# Changing a minibinder against YwnH

The target is the putative phosphinothricin acetyltransferase YwnH from Bacillota.

Target sequence: MEIRLVEERDYLRVLEILNESIAARKFTAQLSPATMEMRKDWFIHHSAPRHPMYVAEVDGKVVGWVTLTEFRAGREGFRFTSEISYYLDSHFHRQGIGSMLMQRAIEAAREIGFKNLVAVVFDTNISSRKLVKKHGFRLWGHMPEAVDIDGNLIGCDYWGLKIEK

Starting binder sequence: SEEAERVLDELFERMSIQQERIIAFVRETGVKSYNPDVLAAASSSSNSPEIRAQREQLRRDQEESAELVRRYQELKAAQ

A model of the two together, with the target as the first chain:
Amino acid sequence: MEIRLVEERDYLRVLEILNESIAARKFTAQLSPATMEMRKDWFIHHSAPRHPMYVAEVDGKVVGWVTLTEFRAGREGFRFTSEISYYLDSHFHRQGIGSMLMQRAIEAAREIGFKNLVAVVFDTNISSRKLVKKHGFRLWGHMPEAVDIDGNLIGCDYWGLKIEK
Amino acid sequence: SEEAERVLDELFERMSIQQERIIAFVRETGVKSYNPDVLAAASSSSNSPEIRAQREQLRRDQEESAELVRRYQELKAAQ
């Protein structure tokens, strides 16, 4: 199993994993399938050293990925805070891959010079809550009923990690 | 380089067409994967000429995208 920077050959597989999560209706506020047209600029954004995307590869197949993104872009006071987002192929849950992706992203954030990471997680997403808590994230904020998933109102949690040198 | 940028633009356009075909194939067949490697390689439980033709097109799409990736990477390596 290998964790490496994303390459262009991975782009369609990255979207397949995201679209599986979108269809599941319990991991992301995006409701429509992610298309290559929508995500072209997103892939270009994550080719920059400050905004990396890493993929987890098992037996030559990408099974998960993690990104570091600007938190509230355009707000200069947040320049040392990054949002971490991660997604796994459903067949590869509970194999430690999420922890390995999380650890690699935390290491990258330190190398880049970020002082804080924020994970935005549905309050119903028990697995993601356990993962971020395992990696030292603490609950920094809660938005009750902020997300509407097909008429079902779900709360949104902001989990934060201060990055020590 | 200007040529690397043109190849990258063509790659995004090619991948967009490929993804549209993958989404349509998944919708039509009900298969439980969007993974192009799985879709192109899978033995069909159906022998319909339409499904076979779609699978062959998916194989061609993969080959075309892979070629553009290789060319882009060669151009980037030459910098």
């Amino acid at each position: 199993m290998e964790i490496r920077l994303v390459e262009e050959r991975d782009y369609l597989r990255v979207l397949e994993i995201l679209n599986e999560s979108i269809a599941a209706r319990k991991f992301t506020a995006q409701l429509s399938p992610a298309t290559m047209e929508m995500r072209k600029d997103w892939f270009i954004h994550h080719s920059a050293p400050r905004h990396p995307m890493y993929v987890a590869e098992v037996d030559g197949k990408v099974v998960g990925w993690v990104t570091l993104t600007e938190f509230r872009a355009g707000r200069e006071g947040f320049r040392f805070t990054s949002e971490i987002s991660y997604y796994l192929d459903s067949h590869f849950h509970r194999q430690g891959i999420g922890s390995m992706l999380m650890q690699r992203a935390i290491e990258a954030a330190r190398e880049i010079g970020f002082k804080n990471l924020v994970a935005v997680v549905f309050d119903t997403n028990i697995s993601s809550r356990k993962l971020v808590k395992k990696h030292g994230f603490r609950l920094w904020g809660h938005m009750p009923e902020a997300v509407d998933i097909d008429g079902n109102l779900i709360g949104c949690d902001y989990w934060g990690l201060k990055i020590e040198k | 380089s200007e040529e690397a940028e043109r190849v990258l633009d063509e790659l995004f356009e090619r991948m967009s067409i490929q993804q549209e075909r993958i989404i349509a194939f998944v919708r039509e067949t009900g298969v439980k994967s969007y993974n192009p490697d799985v879709l192109a390689a899978a033995s069909s439980s159906s022998n319909s000429p339409e499904i076979r033709a779609q699978r062959e097109q998916l194989r061609r799409d993969q080959e075309e995208s892979a070629e553009l990736v290789r060319r882009y990477q060669e151009l980037k390596a030459a910098q």

Nothing here is measured; every structure and outcome is a computed prediction.

## 1. S16->W

Binder S16, in helix 1, rests against target M36. Might the S16->W variant be expected to bind more poorly?

Yes, poorer binding is expected, and the starting design remains the parent. The variant has no reliable modelled pose. Tryptophan may be too bulky for the space serine occupies.

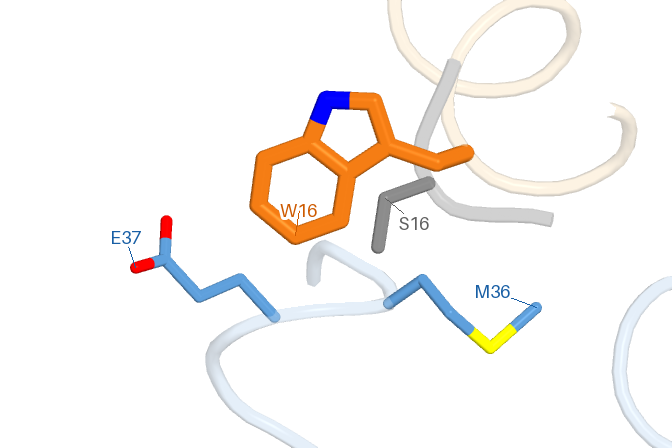
S16->W beside target M36 and E37, with the old side chain gray, the new one orange and target residues blue. Dashes in these pictures mark polar contacts in a single prediction; the text counts only contacts that most of the models share.

## 2. I23->E

Binder I23, in helix 1, makes no consistent target contact. I only have budget for variants predicted to improve binding. Does I23->E qualify?

It doesn't; predicted binding drops sharply, and the change is discarded. No dependable pose emerges, so contacts cannot explain the loss. Perhaps a charge is costly this close to the target.

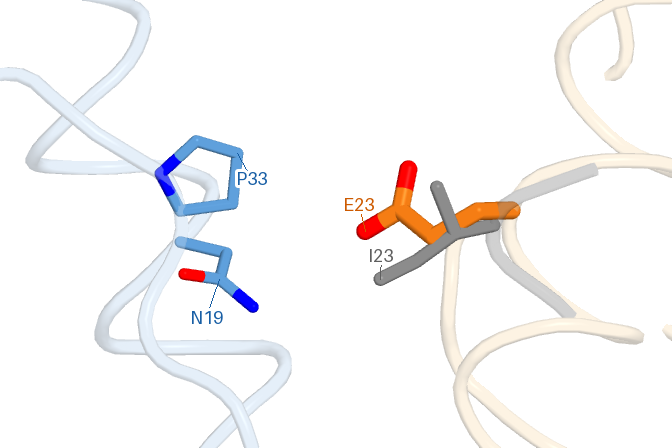
I23->E overlaid on the parent's pose, with target N19 and P33.

## 3. S16->K + Y34->T

Binder S16 touches target M36, while binder loop residue Y34 lies against target E16 and hydrogen-bonds to it through the backbone. How does predicted affinity respond to S16->K + Y34->T?

It falls steeply, so the parent stays. The binder's placement becomes uncertain. Lysine may crowd M36 and threonine may cover less of E16, but this pair cannot separate those effects.

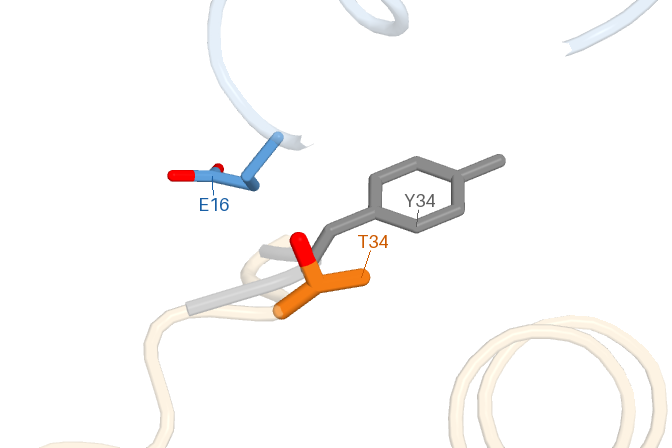
Y34->T overlaid on the parent's pose, with target E16.

## 4. S16->K

Might S16->K alone, replacing the binder serine that touches target M36, be expected to weaken binding?

Yes, much weaker binding is expected, and the parent is unchanged. Again there is no trustworthy pose. Lysine is enough to cause a large loss, probably by forcing a long, charged side chain against a nonpolar methionine. The effect of Y34->T remains unknown.

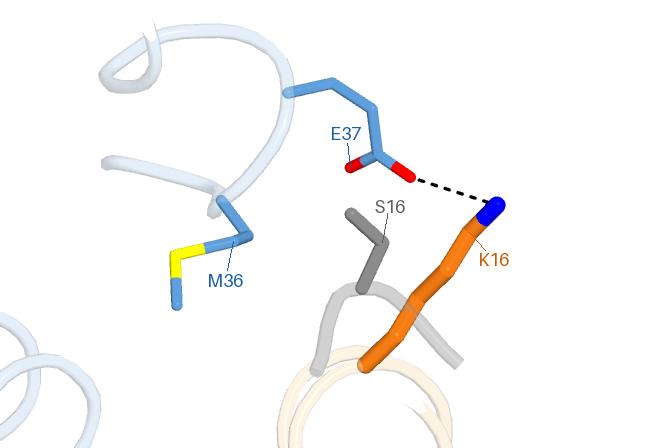
S16->K with target M36 and E37.

## 5. M15->R

Binder M15, in helix 1, nestles among target Y11, L12 and M36. If I can only afford predicted improvements, does M15->R qualify?

It doesn't; computed binding goes far down, and methionine stays. The variant cannot be placed with confidence. This hydrophobic patch probably offers little compensation for stripping water from arginine's charged group.

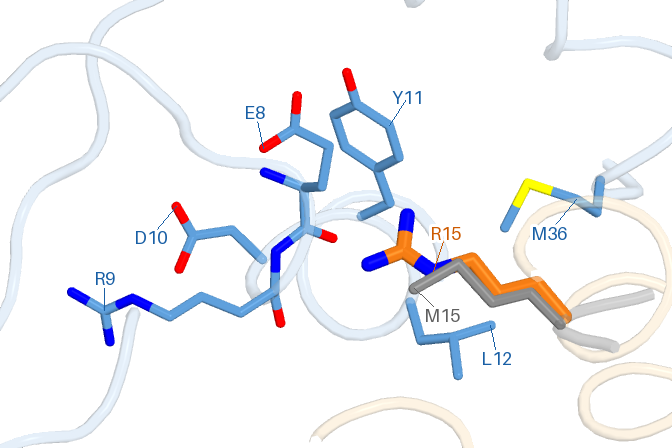
M15->R overlaid on the parent's pose, with target residues including Y11, L12 and M36.

## 6. F12->Y

Binder F12, in helix 1, contacts target Y11, M36, K40, F43 and I44. What happens to predicted affinity with F12->Y?

It falls a long way, so phenylalanine is retained. No clear binding pose remains. Tyrosine adds only a hydroxyl, which may lack room or a hydrogen-bond partner in these largely nonpolar surroundings.

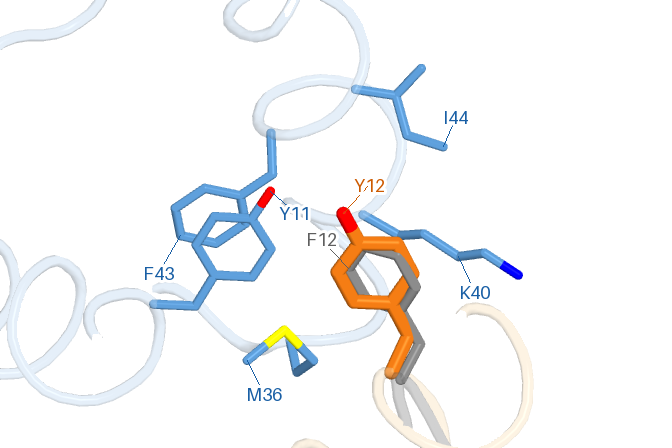
F12->Y overlaid on the parent's pose, with target Y11, M36, K40, F43 and I44.

## 7. S16->Y

Might S16->Y, putting a ring where the binder's serine meets target M36, be expected to bind more poorly?

Yes, poorer binding is expected, and serine stays. The new contacts are uncertain. Tryptophan, lysine and tyrosine all lose here, suggesting a size limit, with lysine's charge perhaps an added burden.

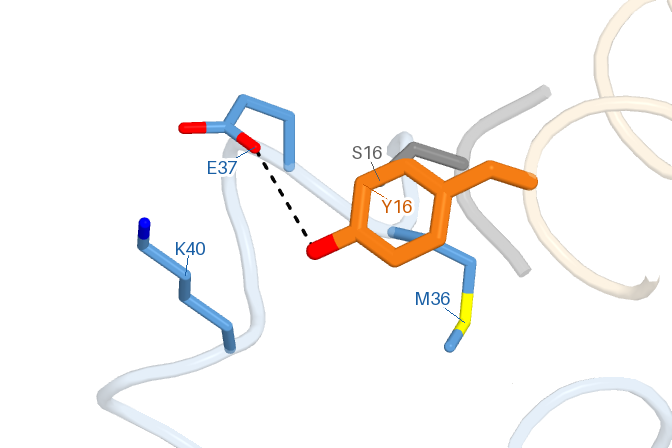
S16->Y with target M36, E37 and K40.

## 8. M15->V + E20->Q

In binder helix 1, M15 touches target Y11, L12 and M36, while E20 has no regular partner. Does M15->V + E20->Q earn a place in a budget reserved for predicted gains?

It doesn't; predicted binding goes down, and neither change is kept. The pose is unresolved. Short, branched valine may not reach as far as methionine, although E20->Q could also contribute.

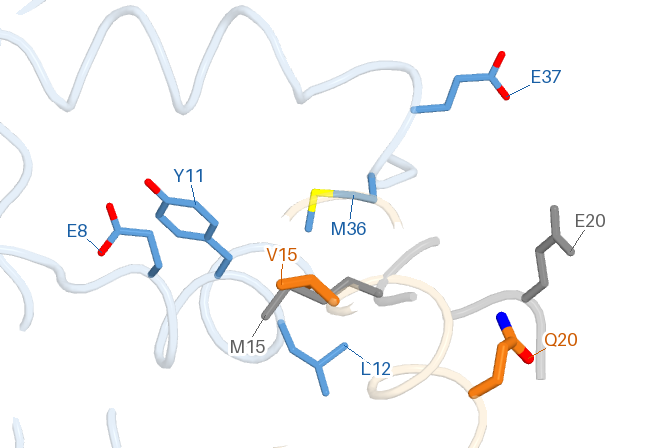
M15->V + E20->Q with target E8, Y11, L12, M36 and E37.

## 9. Q18->R + Y34->L

Binder Q18, in helix 1, leans on target L12, and binder Y34 meets target E16 through packing and a backbone hydrogen bond. What does Q18->R + Y34->L do to predicted affinity?

It falls heavily, leaving the parent in place. No convincing complex is modelled. A charge beside L12, loss of the loop's aromatic ring, or both could be responsible.

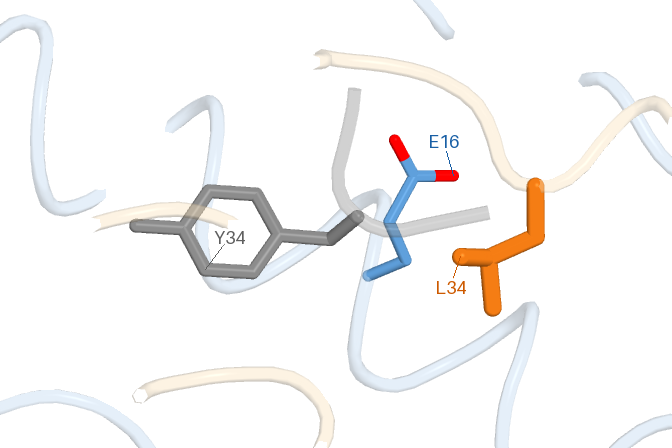
Y34->L overlaid on the parent's pose, with target E16.

## 10. I23->L + N35->D

Binder I23 lacks a stable contact, and binder loop residue N35 rests on target R13. Might I23->L + N35->D be expected to bind more poorly?

No; it is predicted to bind better and becomes the parent. L23 only grazes target N19. D35 forms salt bridges with target R13 and K61, although it also sits near the like-charged target E16. The bridges plausibly outweigh that repulsion, but neither change is tested alone.

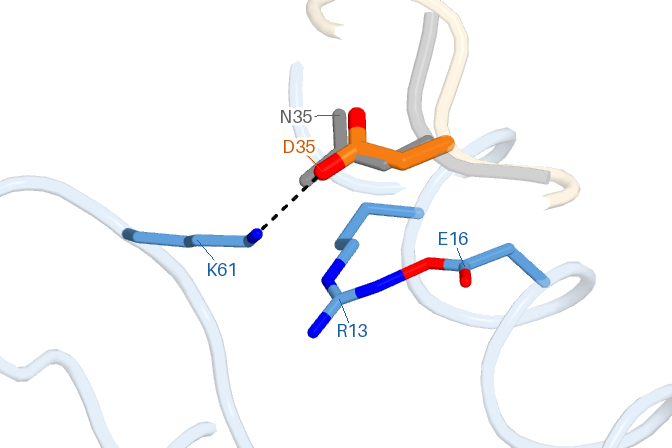
N35->D with target R13, E16 and K61.

## 11. Q19->L

Binder Q19, in helix 1, touches target L12 and T35 and hydrogen-bonds to the backbone of target A34 and M36. I can only fund predicted improvements. Does Q19->L qualify?

It qualifies; predicted binding goes up, and the change is carried forward. Leucine gives up the hydrogen bonds but keeps L12 and T35 and adds target L15, suggesting that nonpolar packing is worth more here.

Contacts also shift elsewhere. Binder L8 replaces binder L11 against target E8, and binder Y34 gains target E20 and A23. Target K40 loses its salt bridge with binder D9 and its contact with binder F12.

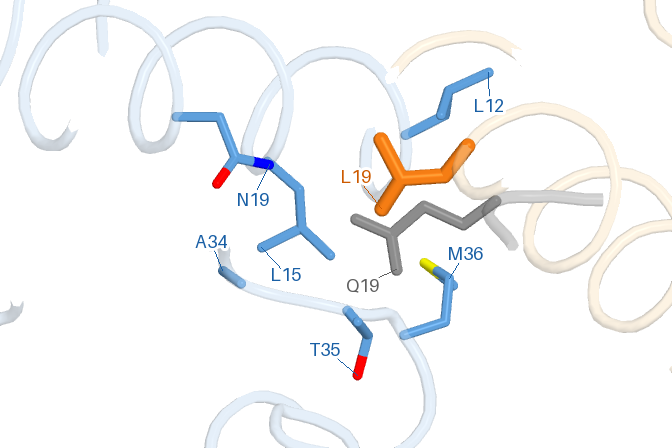
Q19->L with target L12, L15, N19, A34, T35 and M36.

## 12. R14->E + Y34->F

Binder R14, in helix 1, has no lasting target contact, while binder Y34 now lies across target E16, N19, E20 and A23. How does R14->E + Y34->F alter predicted affinity?

It rises, and both changes enter the parent. E14 likewise finds no steady partner, F34 keeps the same neighbours, and binder L23 settles against target N19. The ring apparently does not need its hydroxyl, but these contacts do not reveal which change brings the gain.

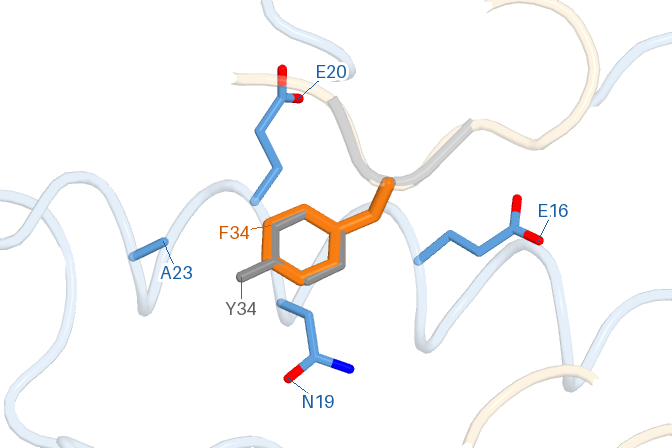
Y34->F with target E16, N19, E20 and A23.

## 13. D37->R + Q73->W

Binder D37, in helix 2, forms a salt bridge with target K61, and binder Q73, in helix 3, just brushes target R9. Might D37->R + Q73->W be expected to weaken binding?

Yes, far poorer binding is expected, and the pair is dropped. R37 holds no consistent contact, W73 only skims target E7 and R9, and binder F12 loses target Y11. Reversing the charge beside K61 is a likely cause, though tryptophan's share is unknown.

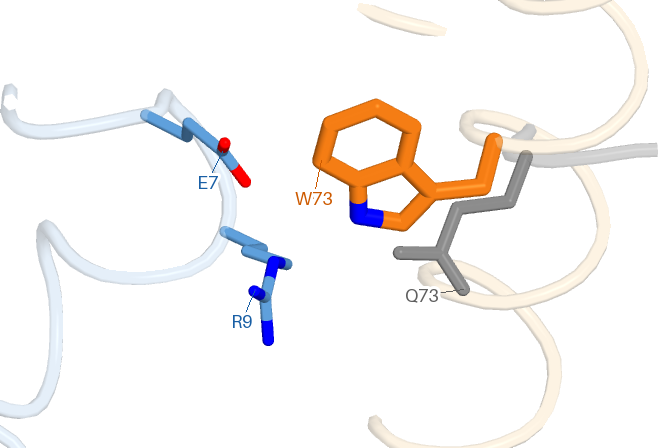
Q73->W with target E7 and R9.

## 14. F12->K + M15->F

In the parent, binder F12 touches target E8 and Y11, and binder M15 touches target L12 and M36. With money only for predicted gains, should I include F12->K + M15->F?

No; computed binding plunges, so the parent stands. The variant has no dependable pose. Lysine removes an aromatic surface, and rigid phenylalanine may not fit where flexible methionine does. Either could disrupt the packing.

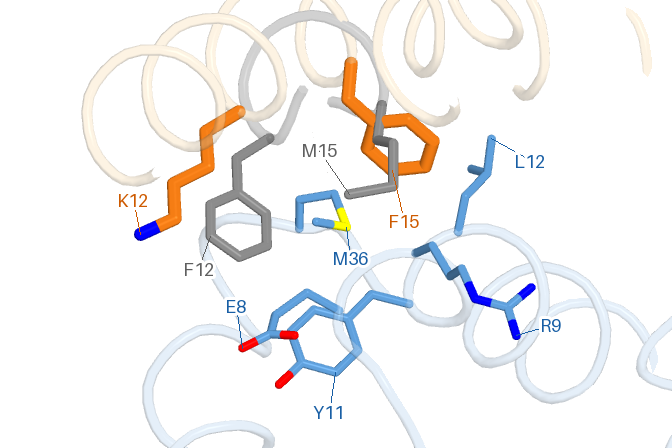
F12->K + M15->F overlaid on the parent's pose, with target E8, R9, Y11, L12 and M36.

## 15. L23->I

Binder L23 sits against target N19 and P33. What becomes of predicted affinity when L23->I restores the starting residue?

It rises, and the change is kept. I23 retains P33 but loses N19, so the contacts offer no obvious explanation; its shape may simply fit better. The result suggests that N35->D drives the gain in variant 10, although the surrounding sequence now differs.

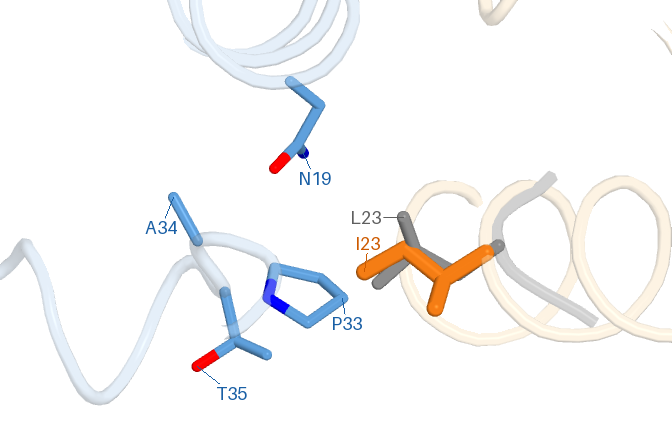
L23->I with target N19, P33, A34 and T35.

## Which design comes out best?

Variant 15 does, carrying R14->E + Q19->L + Y34->F + N35->D relative to the start. It is predicted to bind far better than the starting design, with a confidently modelled interface.

Final binder sequence: SEEAERVLDELFEEMSIQLERIIAFVRETGVKSFDPDVLAAASSSSNSPEIRAQREQLRRDQEESAELVRRYQELKAAQ

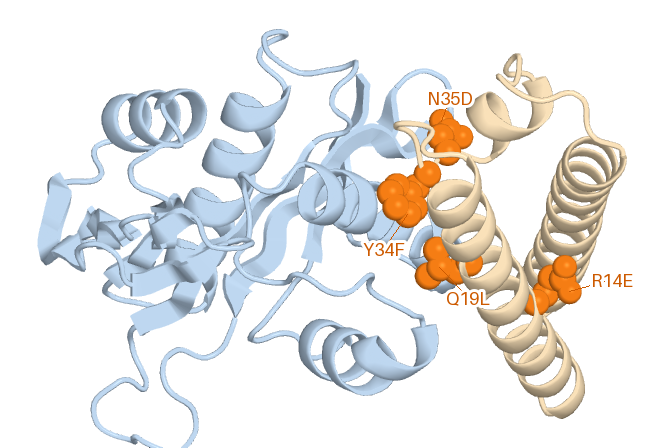
The final complex, with the target pale blue, the binder pale orange and side chains that differ from the start as orange spheres.

## What does this target want from a binder?

The predictions favor a largely nonpolar face on binder helix 1. Phenylalanine at 12 meets target E8 and Y11, methionine at 15 meets target Y11, L12 and M36, and leucine at 19 meets target L12, L15 and T35. A small serine suits position 16 beside target M36, and isoleucine suits position 23 against target P33.

In the loop and helix 2, they favor an aromatic ring at binder position 34, across target E16, N19, E20 and A23. They also favor acidic side chains at 35, pairing with target R13 and K61, and at 37, pairing with target K61.

They argue against bulky residues at binder position 16, tyrosine at 12, arginine at 15 and glutamate at 23. Lysine at 12, valine or phenylalanine at 15, a nonaromatic residue at 34 and a positive charge at 37 also look unfavorable, though each appears only alongside another change.